The target was a PilZ domain-containing protein from Acidobacteriota, possibly a single domain of it. The site comprised a helical stretch near its C-terminus, the tail beyond, and neighbouring loops.

Target sequence: MSERKIRAYVDIPTHLGPDVTMNQTITNISLSGCLVITGTQLNVGSTLSLSIPVSGGKLLRLKGRVVREHRQDGYGIGFEEMPDKDRRELALLIAETDERELT

The binder was a nanobody, numbered here sequentially along its chain.

Starting sequence: QVQLVESGGGLVQPGGSLRLSCVASGFTLRFYIVNWFRQAPGKEREFVAGVSSRYDIDYYADSVKGRFTVSRDDAKNTVYLQMNSLKPEDTGVYYCKRSSDDGSEELWGQGTQVTVSS

Backbone model:
């Protein structure tokens, strides 16, 4: 079974201090969400931002919300609304993963 | 039973056009992402174009932008790939693939051959 694995920077806004930024593996990425693997405790219902490297040294920036815990150090993320341009870029990223599954 | 069947491939001269169809049986296609891929002999399969009805988007590989268009006919449970201004490098077997938003429920068609040659 294939998994869509990518590296991303995960930014968690804090209430009282600077955002926490983590360089984490993102798995099971889809148009609606992903799984973040991290040793950092995340709270269900909290928001975060993902910055995903794409072609040309650019970053695709997505906003998400922690919707559930998965095991001790995995968290399901639901993506919030995004502009059509960003949704298309995400769709292209996912489709590039599907290319590799067949070779 | 559940399947996707591509059709509409053939032999065409450079600059010509073809329209491929991806017909679904046993499920309602509009609830899925549909992506088109192609594979030339000896090469890796590559993404061509796709559509998501949920987010009302269509998207294209750079190599086909402006030449190819994806469309849907929900009444016929079919997704189309309109291919214009065809080039020899467009030659290959074209596949449609469905998936759900989370990347599950993947299903591939059997493929249809497109040959662009003088």
């Amino acid at each position: 079974m294939s998994e869509r694995k990518i590296r991303a920077y995960v930014d968690i806004p804090t209430h009282l201090g600077p955002d926490v930024t983590m360089n984490q593996t993102i798995t099971n990425i889809s148009l609606s969400g992903c799984l973040v693997i991290t040793g950092t405790q995340l709270n269900v219902g909290s928001t975060l931002s993902l910055s995903i490297p794409v072609s040309g040294g650019k970053l695709l920036r997505l906003k998400g919300r922690v919707v559930r815990e998965h095991r001790q150090d995995g968290y399901g993320i639901g993506f919030e609304e995004m502009p059509d341009k960003d949704r298309r870029e995400l769709a292209l990223l996912i489709a590039e993963t599907d290319e590799r599954e067949l070779t | 039973q559940v399947q996707l069947v591509e059709s509409g491939g053939g032999l065409v001269q450079p600059g010509g056009s073809l329209r491929l169809s991806c017909v679904a049986s046993g499920f309602t296609l509009r609830f899925y992402i549909v992506n088109w891929f192609r594979q030339a002999p000896g090469k890796e399969r590559e993404f061509v174009a796709g559509v998501s009805s949920r987010y009302d988007i269509d998207y294209y590989a750079d190599s086909v932008k402006g030449r190819f268009t994806v469309s849907r006919d929900d009444a016929k449970n079919t997704v189309y790939l309109q291919m214009n201004s065809l080039k020899p490098e467009d030659t290959g077997v074209y596949y449609c693939k469905r998936s759900s938003d989370d990347g599950s429920e993947e299903l591939w068609g059997q493929g249809t051959q497109v040959t662009v040659s003088s």

All structures and changes in binding were predictions, not measurements. Initially, the binder's CDR2 lay against target Leu31 and the helix from Asp84 to Leu92, its framework covered the helix end and tail, and CDR3 Lys97 formed a salt bridge with target Asp98. Each mutant altered the best binder so far, the incumbent, and was compared with it.

The first mutant combined Ser52Asn and Ile57Tyr in CDR2, and the modelled interaction got far weaker. Ser52 had only grazed target Leu31, whereas Ile57 had packed against target Asp84, Arg87 and Arg88. No reliable pose emerged, and neither mutation could be blamed individually.

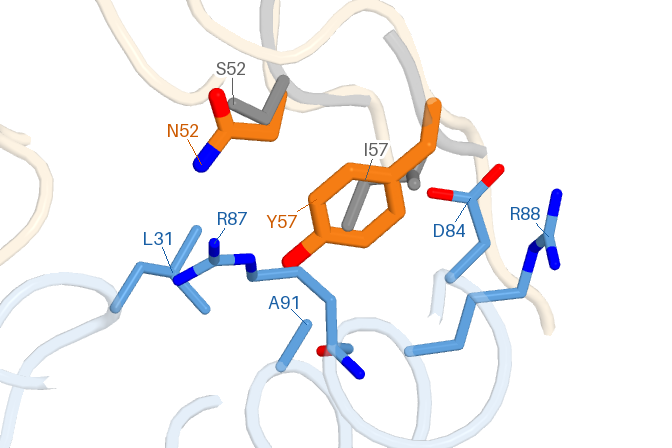
Ser52Asn and Ile57Tyr on the earlier pose near target Leu31, Arg87 and Arg88, with old side chains gray, new ones orange and target residues blue. Dashes in these pictures mark polar contacts in a single prediction; the text counts only contacts that most of the models share.

Ser52Val, together with Asp101Leu in CDR3, was predicted to impair binding. Asp101 had lightly touched the target's Ser30–Ser32 loop. Leucine could not offer those serines a side-chain hydrogen bond, but with two mutations and no dependable pose, the cause stayed open.

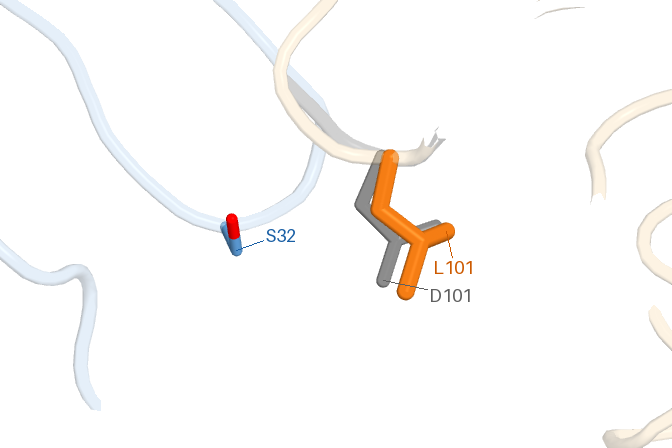
Asp101Leu on the earlier pose, beside target Ser32.

With Gly103Arg and Glu105Ile, both in CDR3, the modelled interface improved. Gly103 had merely brushed target Arg4 and Ser30; the arginine packed against target Asn28 and hydrogen-bonded to it and to the target's Ile29 backbone. Position 105 made no stable contact before or after, so arginine seemed the likelier contributor. Both mutations entered the incumbent.

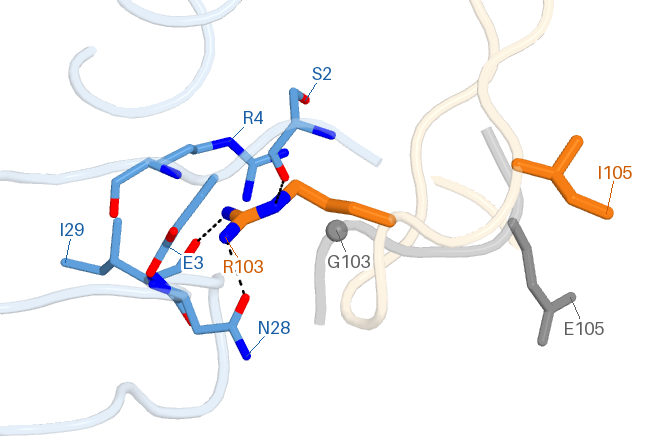
Gly103Arg and Glu105Ile, with target Arg4, Asn28 and Ile29.

Pairing Ile57Tyr with CDR3 Ser99Phe made the modelled interaction much weaker. No credible pose was found. Aromatic rings had replaced an isoleucine fitted against the target helix and a serine just reaching target Asp98, and either might have crowded the interface.

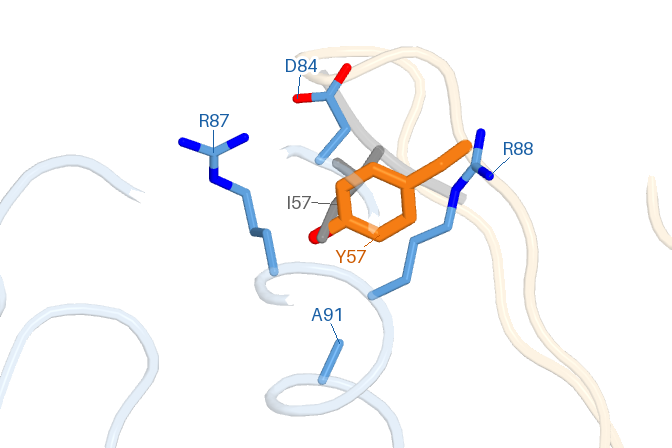
Ile57Tyr, with target Asp84, Arg87, Arg88 and Ala91.

Tyr55Thr, in CDR2, was predicted to impair binding severely. The tyrosine had rested against target Leu31 and Arg87. The mutant had no trustworthy pose, but threonine was probably too short to supply the ring's broad packing surface.

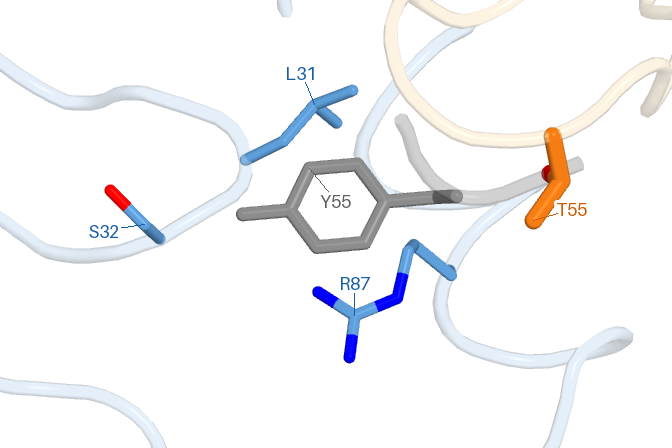
Tyr55Thr on the earlier pose, near target Leu31, Ser32 and Arg87.

Asp101Glu left predicted binding essentially unchanged. Aspartate had by now packed against target Ser30 and hydrogen-bonded to target Ser32; the longer glutamate only skimmed that loop. Meanwhile, binder Arg103 gained contacts with target Ile94, Thr97 and Asp98, perhaps compensating. The mutation was not kept.

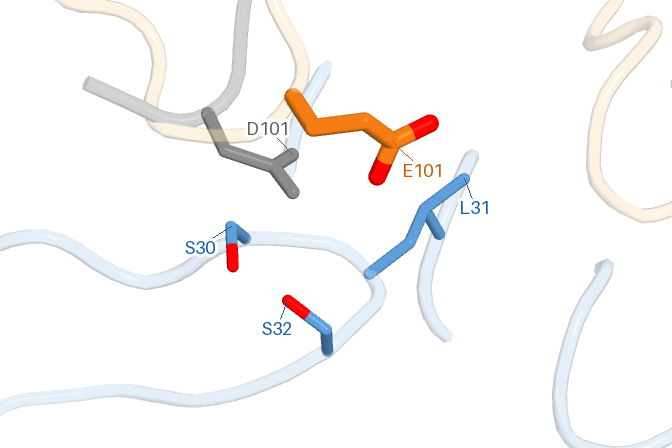
Asp101Glu, with target Ser30, Leu31 and Ser32.

Under Ser52Phe and Asp58Tyr, both in CDR2, the modelled interface deteriorated sharply. Ser52 had sat at the edge of target Leu31, and Asp58 had shared a backbone hydrogen bond with target Arg88. Either bulky ring might have disturbed this arrangement, though no convincing pose was available to show it.

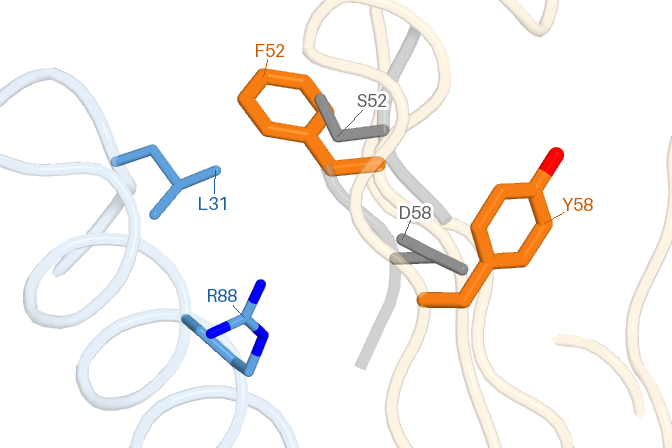
Ser52Phe and Asp58Tyr, with target Leu31 and Arg88.

Ser52Leu with Asp101Glu made the modelled interaction stronger. Where serine had scarcely reached target Leu31, leucine packed against target Leu31, Arg87 and Ala91, apparently filling a nonpolar gap between loop and helix. Binder Glu101 gave up aspartate's bond to target Ser32 but made backbone hydrogen bonds with target Ser30 and Leu31. Binder Arg103 gained a salt bridge to target Asp98, while binder Tyr55 lost target Leu31. Because Asp101Glu alone had been neutral, leucine appeared decisive, by itself or in combination. This pair was carried forward.

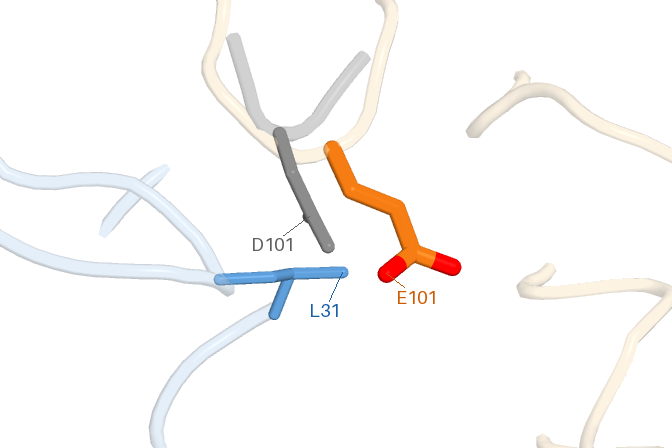
Asp101Glu beside target Leu31, with the old binder laid onto the new pose.

Ile33Val, in CDR1, made no appreciable difference to the modelled interaction. One carbon smaller, valine only grazed target Leu31, against which isoleucine had packed. That contact seemed to tolerate trimming, and the incumbent stood.

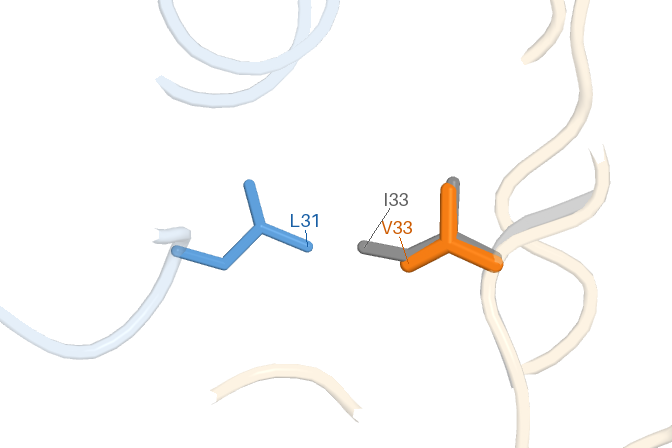
Ile33Val beside target Leu31.

Asp102Tyr, in CDR3, was predicted to impair binding greatly. Aspartate had hardly touched target Ser30 and Ser32, whereas tyrosine packed against that Ser32. The added contact did not explain the loss.

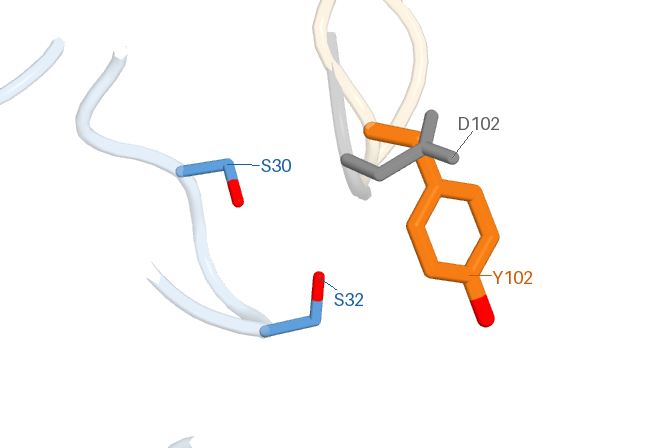
Asp102Tyr, with target Ser30 and Ser32.

After Leu52Gln, the modelled interface deteriorated markedly. Glutamine kept target Leu31 but not Arg87 or Ala91. Binder Tyr55 regained target Leu31, yet binder Ile33, Ile57 and Tyr59 each lost a packing partner. A polar amide apparently suited this gap poorly and loosened the surrounding fit.

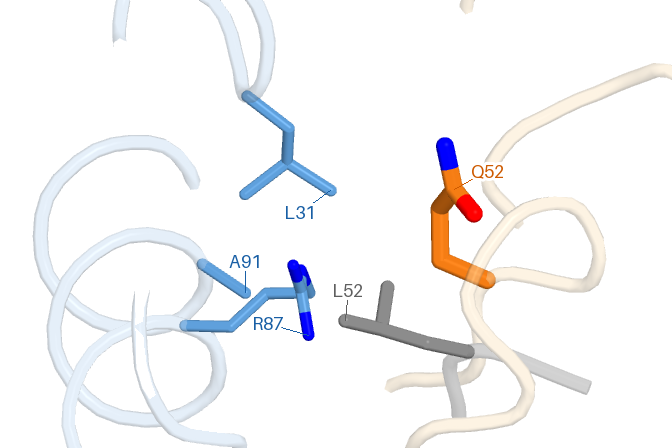
Leu52Gln, with target Leu31, Arg87 and Ala91.

The modelled interaction got far weaker with Asn35Arg, in CDR1. Asparagine had just reached target Ala95, and the mutant could not be placed reliably. There may have been no room for a long, charged side chain against this nonpolar part of the helix.

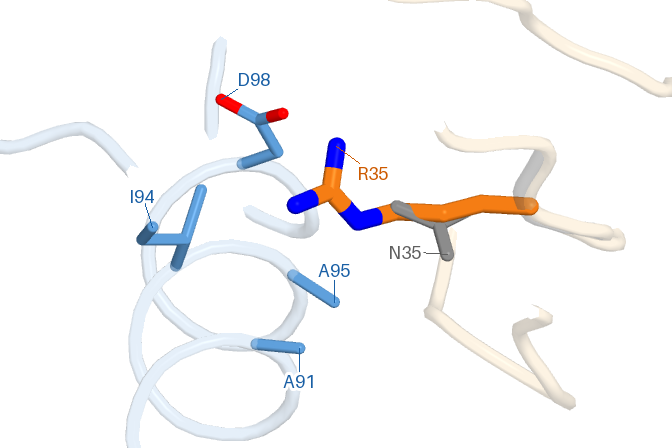
Asn35Arg on the earlier pose, near target Ala91, Ile94, Ala95 and Asp98.

Leu29Phe, also in CDR1, was predicted to improve binding. Neither side chain made steady contact with the target, so any effect was presumably indirect, perhaps through the loop's internal packing. Binder Phe47 and Trp108 gained packing against target Glu99 and Asp98, respectively, and binder Arg103 hydrogen-bonded to target Thr97, while binder Glu101 lost its bond to target Ser30. This mutant became the incumbent.

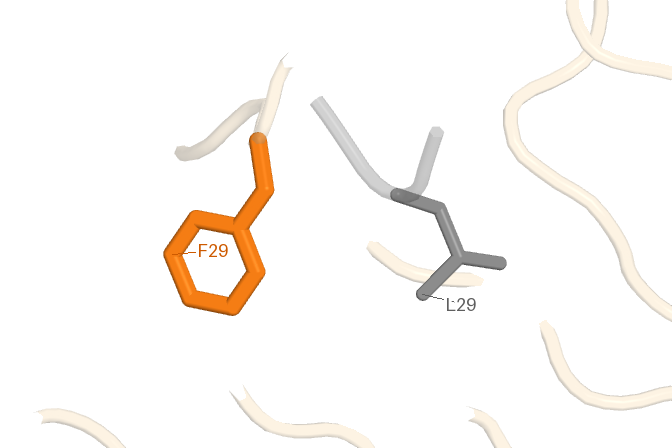
Leu29Phe, with the old binder laid onto the new pose and no target residue close enough to draw.

Combining Leu52Tyr with Arg103Gly weakened the modelled interaction drastically. Tyrosine retained target Leu31 and Arg87 but lost Ala91. Glycine surrendered the arginine's hydrogen bonds to target Ile29 and Thr97, its salt bridge to target Asp98 and its packing against target Ile94. This mutant alone could not apportion the damage.

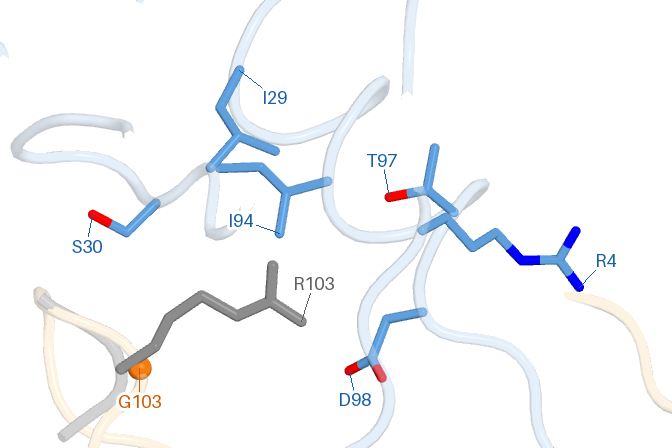
Arg103Gly, with target Arg4, Ile29, Ser30, Ile94, Thr97 and Asp98.

With Asp58Thr and Tyr59Met in CDR2, the modelled interface deteriorated substantially. Threonine lost the backbone hydrogen bond to target Arg88. Tyr59 had spanned target Arg88, Ala91 and Leu92, but methionine reached only the alanine. Either loss could have loosened the hold on the helix.

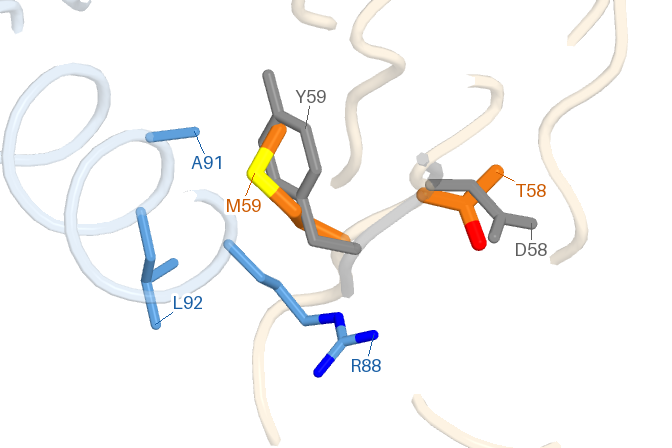
Asp58Thr and Tyr59Met, with target Arg88, Ala91 and Leu92.

Arg103Gly on its own was predicted to impair binding. Arginine had linked the target's Ile29–Ser30 loop to its helix, despite lying near the like-charged target Arg4; glycine merely brushed target Ser30. Binder Phe37, Phe47 and Tyr59 also lost contacts, and new backbone bonds from binder Glu101 evidently did not compensate. The loss was smaller than with Leu52Tyr included, suggesting that tyrosine at 52 had carried its own cost.

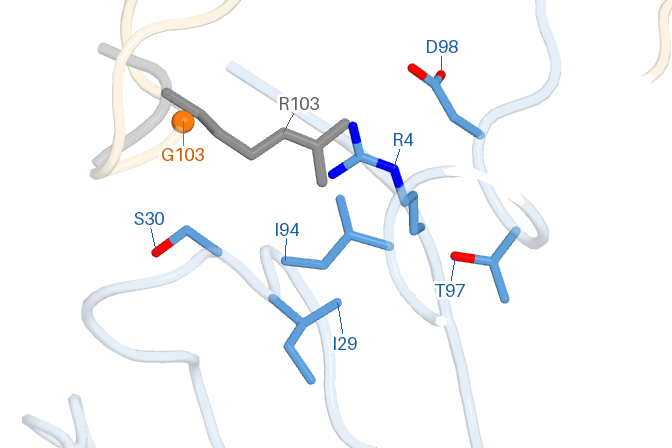
Arg103Gly, with target Arg4, Ile29, Ser30, Ile94, Thr97 and Asp98.

The best design therefore carried Leu29Phe, Ser52Leu, Asp101Glu, Gly103Arg and Glu105Ile. Its predicted binding was far stronger than the starting nanobody's, with moderate confidence in the modelled interface.

Final sequence: QVQLVESGGGLVQPGGSLRLSCVASGFTFRFYIVNWFRQAPGKEREFVAGVLSRYDIDYYADSVKGRFTVSRDDAKNTVYLQMNSLKPEDTGVYYCKRSSEDRSIELWGQGTQVTVSS

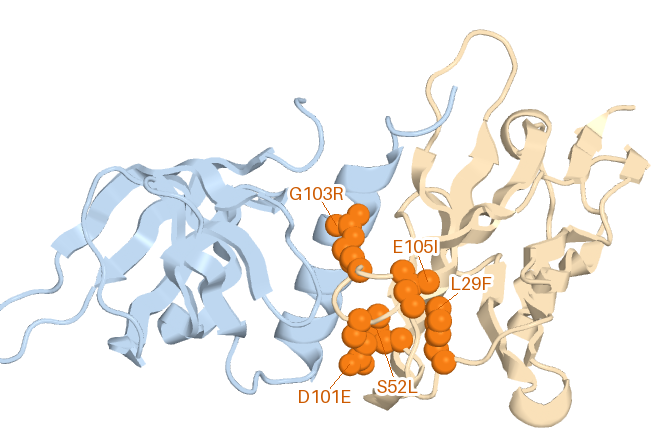
The final complex, with the target pale blue, the binder pale orange and side chains differing from the start as orange spheres.

For this target, the predictions favored two anchors: a medium-sized nonpolar leucine at binder position 52, against target Leu31, Arg87 and Ala91, and a long, positive arginine at 103, joining the target loop to Thr97 and Asp98. They also favored phenylalanine at binder position 29 and retaining Tyr55, while Ile57, Asp58 and Tyr59, changed only in pairs, appeared worth preserving along the target helix. The binder's Phe37, Arg45, Phe47, Lys97 and Trp108 held the helix end and tail but went untested. Binder position 33 accepted isoleucine or valine, and 101 either acidic residue. The choices to avoid in the binder were glutamine and probably aromatics at 52, threonine at 55, glycine at 103, arginine at 35 and tyrosine at 102.